Student: The target is a bacterial 3-hydroxyacyl-CoA dehydrogenase C-terminal domain-containing protein.

Target sequence: MKKEQSGYVLDSLLIPLLVAGLKLWANGVADAATIDKTWMIATGSPFGPMAILDKNGMKTNYNIFNELAKTDPSLQQPAEKLKAELVDTNKLGEATGEGFYQYPNPAYLAKDFLSLSD

Starting minibinder: SNITEDERVFIELAIELYEEHKAKGKATKDSKRVYRLLKRYFDGGIDREEFYRRLYAFLREVQERARRQ

In silico complex, binder last:
């Protein structure tokens, strides 16, 4: 999916999307599946931001968010939550078999995760 | 409206990408329905409690429809 056509998400929009998804999750607004379902249904994208974080890997995500938190204090708590709940528990994403989702059969690949209807 | 800044950023990005996909003729009935809900919340037409009530009901409906097929 990293090589998916740019109509999915422009490069300049990827980091803002991941930040927004992280903040919604970290602040208890919605769970990861709800965030991703909403995005995927609205945009037609094959993945939502939380699945993308699992593909990036949580150590990489944490390093990015921790650096951004130096100029955006609202990211300090979300980055710390990501570290405590995922990085420190070795739920690093797809590569470790668990992140926000379980692998190899994550919920966002299930046929009943969302419907594509006309 | 009591929309939070985090929600506003996420919804704005979703609306922008939806409009791009609609312009390419790729909008579906489900994408249009969730877009209208997101837009109403973004514009202040419903409050946060009502937004999430409708969002979860919509997502449940979509999943149940997929299971019947």
């Amino acid at each position: 999916m990293k090589k998916e056509q740019s109509g999915y998400v422009l490069d300049s929009l990827l980091i803002p999307l991941l930040v927004a998804g992280l903040k919604l999750w970290a602040n208890g607004v919605a769970d990861a599946a709800t965030i991703d379902k909403t995005w995927m249904i609205a945009t037609g994208s094959p993945f939502g931001p939380m699945a993308i974080l699992d593909k990036n890997g949580m150590k990489t995500n944490y390093n990015i968010f921790n650096e951004l938190a130096k100029t955006d204090p609202s990211l300090q708590q979300p980055a710390e939550k990501l570290k405590a709940e995922l990085v420190d528990t070795n739920k690093l994403g797809e590569a470790t078999g668990e992140g926000f989702y379980q692998y190899p059969n994550p919920a966002y690949l299930a046929k009943d995760f969302l419907s594509l209807s006309d | 409206s009591n929309i939070t800044e985090d929600e506003r950023v996420f919804i704005e990005l979703a609306i922008e990408l939806y409009e791009e996909h609609k312009a390419k003729g790729k909008a579906t009935k489900d994408s249009k329905r969730v877009y209208r809900l997101l837009k109403r919340y973004f514009d202040g037409g419903i409050d946060r409690e009502e937004f999430y009530r409708r969002l979860y009901a919509f997502l449940r409906e979509v999943q149940e429809r997929a299971r019947r097929q």

Tutor: The structures and outcomes we discuss are computed predictions, plausible but unconfirmed by measurement.

Student: The first mutant combines L13V, H21Y, D30S and R67Q. Binder Leu13 packs against target Pro16, Leu17 and Trp39, and His21 against target Thr43, hydrogen-bonding to its backbone. Asp30 and Arg67 only graze the target. Would this mutant be preferred over the starting design, our reference?

Tutor: No, the reference is predicted to bind far better. The mutant finds no reliable pose, and no single change can be blamed.

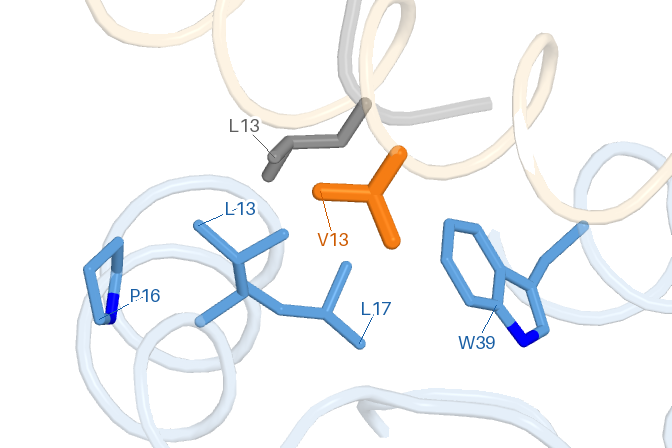
L13V near target Pro16, Leu17 and Trp39, with the old side chain gray, the new one orange and target residues blue. Dashes in these pictures mark polar contacts in a single prediction; the text goes by what most predictions agree on, which may be fewer bonds.

Student: Does L13F alone, at that same first-helix contact, make the binder less effective?

Tutor: Yes, much less effective in the prediction, with no dependable placement. The rigid ring may not fit where leucine does.

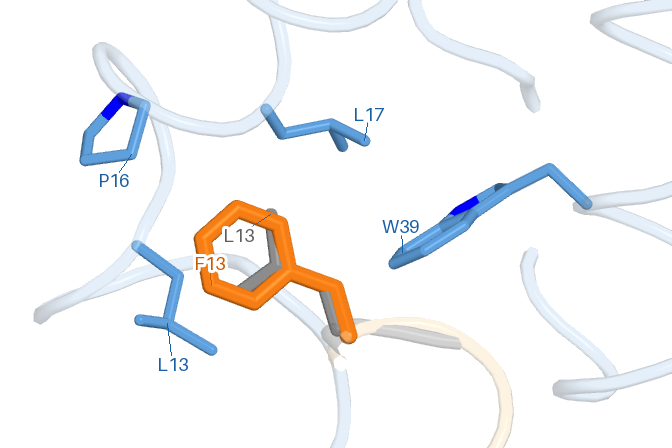
L13F near target Pro16, Leu17 and Trp39.

Student: Binder Leu38, in the second helix, rests on target Thr38. Tell me if L38K compromises binding.

Tutor: Yes, predicted binding is badly compromised, and the pose becomes uncertain. Burying a charge there is probably costly.

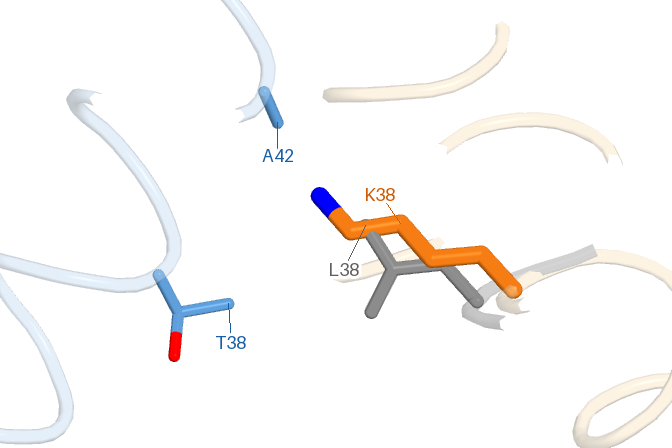
L38K near target Thr38 and Ala42.

Student: Binder Glu7 touches target Leu24 and Val29, Asp30 grazes Ile41, Tyr52 meets Val29, and Phe58 meets Ile41. Would E7I, D30S, Y52F and F58Y together be preferred?

Tutor: No, the reference is expected to bind far better. Without a trustworthy pose, the contacts cannot identify the cause.

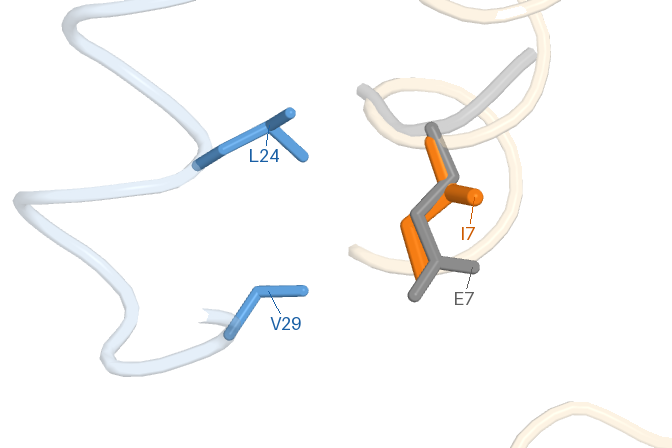
E7I near target Leu24 and Val29.

Student: Does H21Q, replacing the histidine bonded to target Thr43's backbone, make the binder less effective?

Tutor: No, it is predicted to be more effective, and becomes the reference. Gln21 lacks that hydrogen bond and only brushes Thr43, so the contacts don't explain the gain.

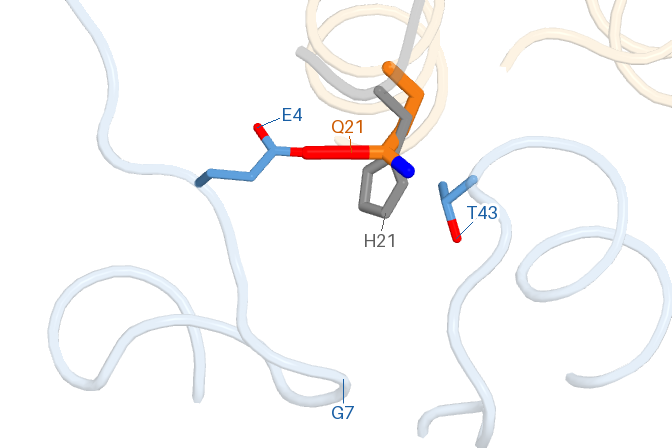
H21Q near target Glu4, Gly7 and Thr43.

Student: Tell me if Y52L, in the third helix where tyrosine covers target Val29, compromises binding.

Tutor: Yes, modelled binding weakens. Leu52 hardly reaches Val29, suggesting that the ring's reach matters.

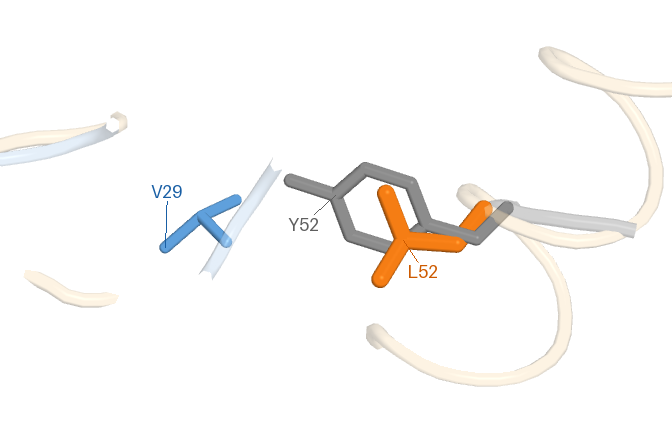
Y52L near target Val29.

Student: Would L13G be preferred, removing the side chain against target Pro16, Leu17 and Trp39?

Tutor: No, the reference is predicted to bind far better. Gly13 retains only a faint touch on Trp39, although binder Val9 gains target Ala20 and Phe10 gains Pro49. With phenylalanine also faring poorly, this spot seems to need leucine's size and shape.

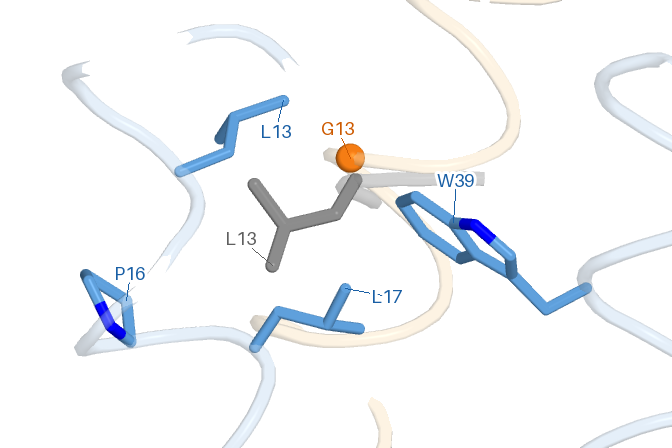
L13G near target Pro16, Leu17 and Trp39.

Student: Binder Glu7 now packs against just Val29 on the target. Does E7T make the binder less effective?

Tutor: Yes, far less effective by prediction, with no convincing pose. Threonine, like the earlier isoleucine, branches near the backbone, which may suit this helix poorly.

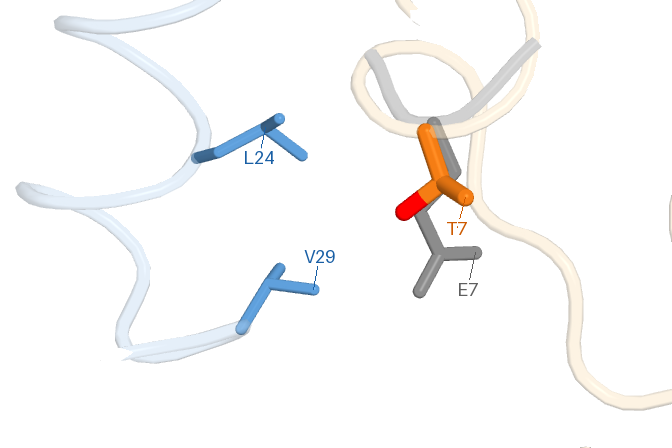
E7T near target Leu24 and Val29.

Student: Binder Leu17 lies against target Trp39 and Thr43, and Val34 against Ile41 and Ala42. Tell me if L17G with V34L compromises binding.

Tutor: It doesn't; predicted binding strengthens greatly, and this becomes the reference. Leu34 keeps valine's contacts and adds target Thr38. Gly17 barely meets Thr43, while binder Gln21 now packs against it. Leucine may fill space that glycine frees, but neither change is tested alone.

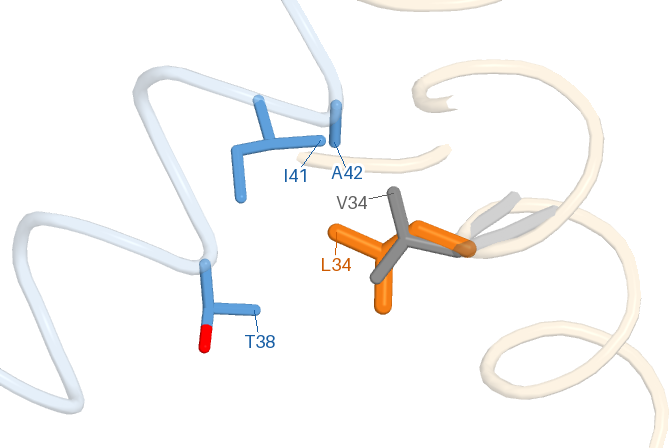
V34L near target Thr38, Ile41 and Ala42.

Student: Binder Asp30 skims target Ile41 and Ser115. Would D30N be preferred?

Tutor: No; neither is predicted to bind better, so the reference stays. Asn30 also brushes target Asp118, and binder Lys29 gains a backbone hydrogen bond to that residue. The charge at position 30 seems to matter little.

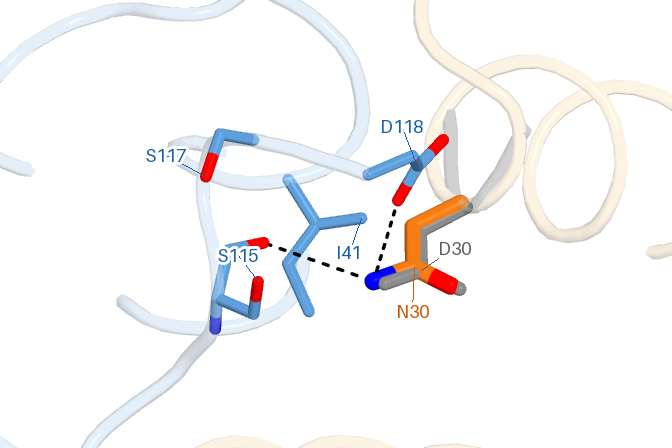
D30N near target Ile41, Ser115, Ser117 and Asp118.

Student: Binder Gly17 grazes target Thr43, and Leu34 covers Thr38, Ile41 and Ala42. Gln63 hydrogen-bonds to target Asp112, and Arg67 forms a salt bridge with it. Do G17H, L34W, Q63N and R67N together make the binder less effective?

Tutor: Yes, the computed loss is large, and no clear pose emerges. Crowding at 17 and 34 or lost bonds to Asp112 could each contribute.

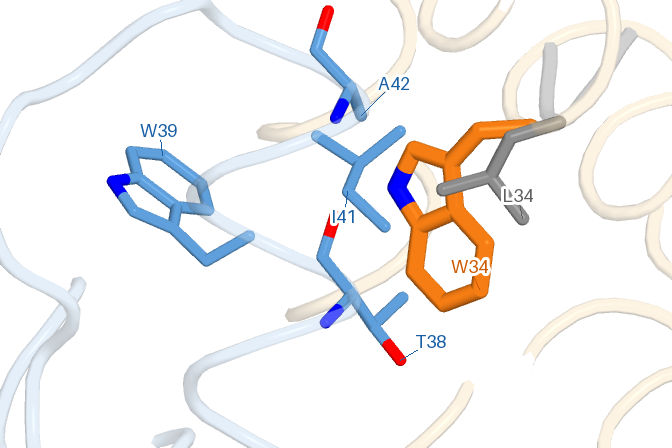
L34W laid onto the earlier design's pose, near target Thr38, Trp39, Ile41 and Ala42.

Student: Tell me if Q63R alone, replacing the glutamine bonded to target Asp112, compromises binding.

Tutor: Yes, severely, according to the prediction. Arg63 loses Asp112 despite their opposite charges, and only brushes target Leu116. Glutamine's fit probably matters more than added charge.

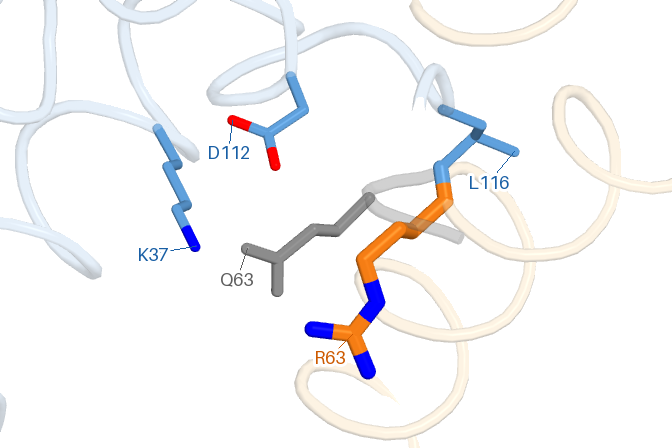
Q63R near target Lys37, Asp112 and Leu116.

Student: Binder Gln21 packs on target Thr43, Lys29 grazes Asp118, Asp30 skims Ile41 and Ser115, and Lys32 has no steady partner. Would Q21L, K29R, D30N and K32R together be preferred?

Tutor: Yes, this mutant is predicted to bind better and becomes the reference. Leu21 covers target Thr43 and Gly44, Arg29 makes a backbone hydrogen bond with Asp118, Asn30 bonds to Ser115's backbone, and Arg32 grazes Asp118. Binder Ser31 loses its packing on target Ala42. Extra nonpolar cover and a better-held target tail may both help, though D30N alone made no difference earlier.

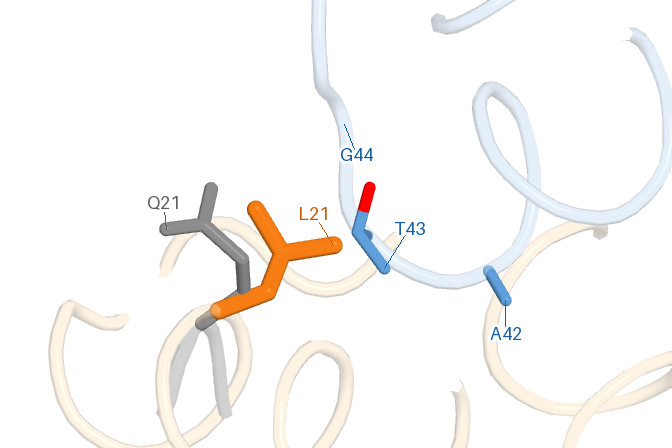
Q21L near target Ala42, Thr43 and Gly44.

Student: Does N30Q, lengthening the side chain bonded to target Ser115's backbone, make the binder less effective?

Tutor: No; it is modelled as about equally effective, and isn't kept. Gln30 bonds to target Asp118 instead, and binder Arg65 gains a salt bridge there. One polar attachment apparently substitutes for another.

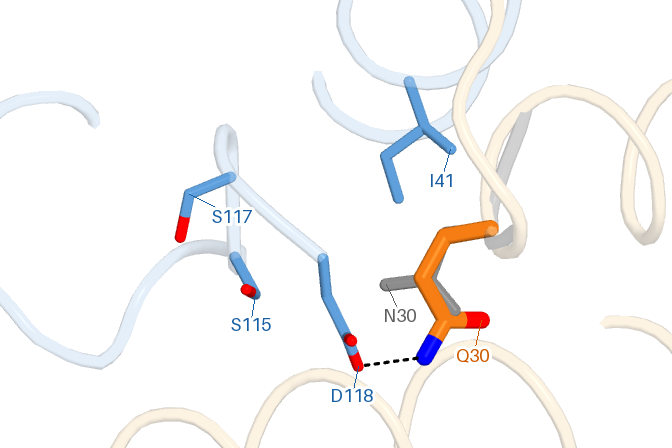
N30Q near target Ile41, Ser115, Ser117 and Asp118.

Student: Binder Phe10 nestles among target Leu17, Ala20, Leu24, Ile35, Thr38 and Trp39, while Leu38 now only grazes Thr38 and Ala42. Tell me if F10Y with L38Y compromises binding.

Tutor: Yes, predicted binding suffers greatly. Both tyrosines hydrogen-bond to target Thr38, and Tyr10 also to the backbone of Ile35 and Trp39. But Tyr10 loses target Leu17, and binder Glu7 loses Val29. The new bonds may not repay burying hydroxyls in a largely nonpolar pocket, though either change could be responsible.

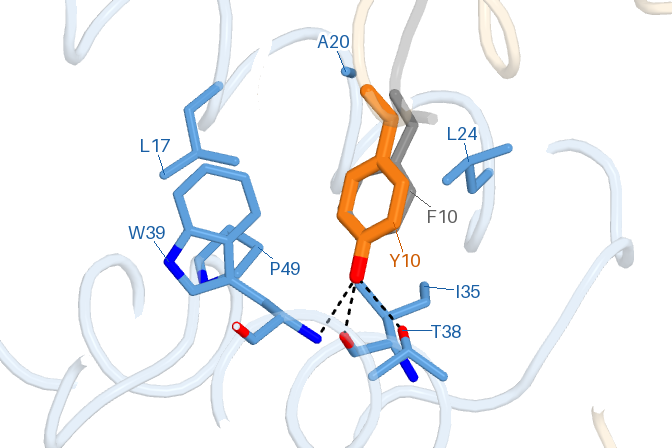
F10Y near target Leu17, Ala20, Leu24, Ile35, Thr38, Trp39 and Pro49.

Student: Binder Asp6 lies against target Lys23 and hydrogen-bonds to Asn27. Would D6W be preferred?

Tutor: No, the reference is expected to bind far better. Trp6 packs against target Lys23, Leu24 and Asn27, but the hydrogen bond goes, as does binder Glu7's contact with Val29. A small acid likely suits this lysine-bearing edge better.

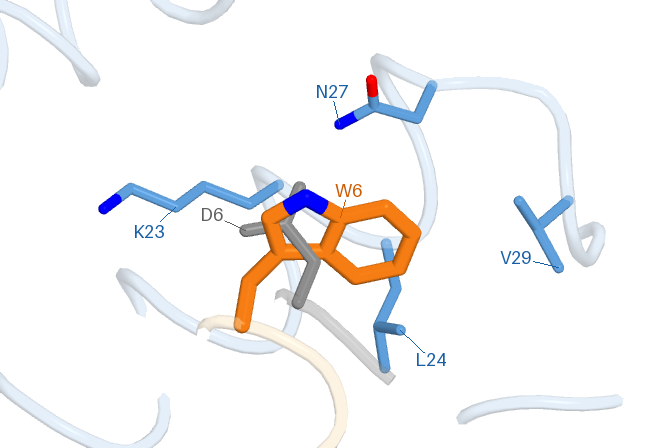
D6W near target Lys23, Leu24, Asn27 and Val29.

Student: Binder Thr28, in a loop, touches target Leu116 and Ser117, and Arg67 pairs with Asp112. Do T28N and R67K together make the binder less effective?

Tutor: No; predicted binding is about the same, and the reference stays. Asn28 shifts to target Asp118, and Lys67 touches Asp112 without the salt bridge, which therefore seems dispensable.

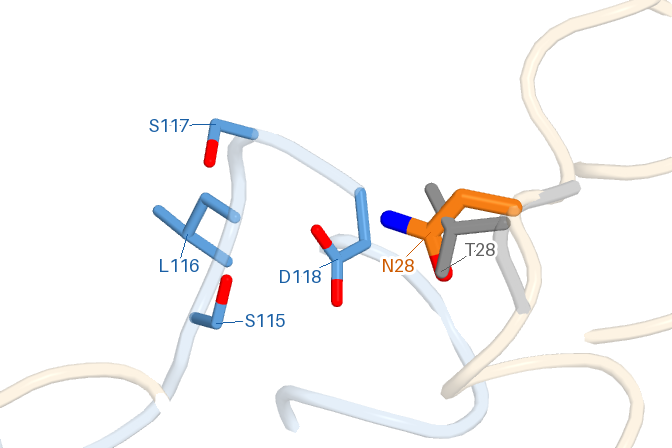
T28N near target Ser115, Leu116, Ser117 and Asp118.

Student: Binder Ser31 lightly touches target Ile41 and Ala42, and Gln63 packs against Asp112. Tell me if S31F with Q63E compromises binding.

Tutor: Yes, the predicted loss is large, with no credible pose. Phe31 may crowd the target's helix and Glu63 may repel Asp112, but the effects can't be separated.

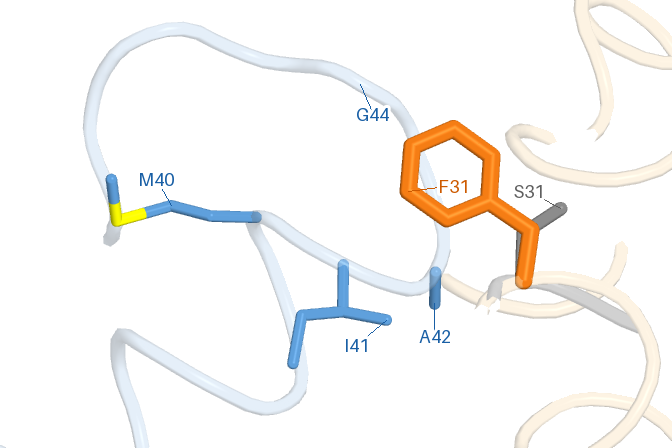
S31F near target Met40, Ile41, Ala42 and Gly44.

Student: Which design is best overall?

Tutor: The one carrying L17G, H21L, K29R, D30N, K32R and V34L. It has a confidently modelled interface and is predicted to bind far better than the start.

Its sequence: SNITEDERVFIELAIEGYEELKAKGKATRNSRRLYRLLKRYFDGGIDREEFYRRLYAFLREVQERARRQ

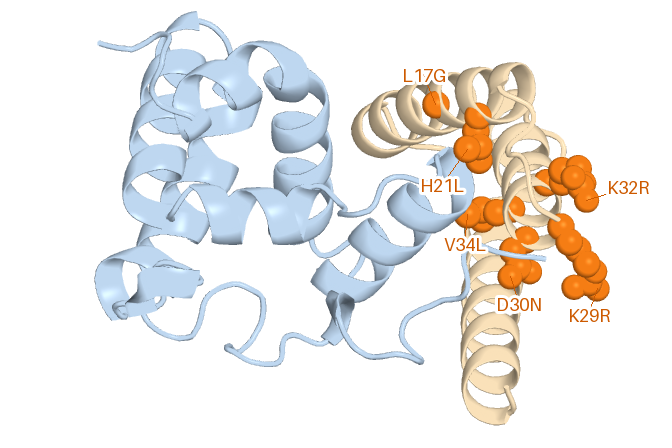
The whole final complex, with the target pale blue, the binder pale orange and side chains that differ from the start as orange spheres.

Student: What does this target want from a binder?

Tutor: The predictions favor a closely fitted nonpolar center: binder Phe10 in the pocket lined by target Leu24, Ile35 and Trp39, Leu13 against Pro16 and Trp39, and Leu34, paired with Gly17, over Thr38, Ile41 and Ala42. Around it, they favor Leu21 on target Thr43 and Gly44, and long side chains at binder positions 7 and 52, glutamate and tyrosine, to reach Val29.

At the rim they favor polar residues: binder Asp6 beside target Lys23 and Asn27, and Gln63 beside Asp112. Binder positions 28, 30 and 67, facing the target's tail, accept similar polar replacements.

They argue against resizing binder Leu13, shortening Glu7 or Tyr52, and placing tryptophan at 6, lysine at 38 or arginine at 63. Paired tyrosines at 10 and 38 also fare poorly, so extra hydrogen bonds appear to be no substitute for fit.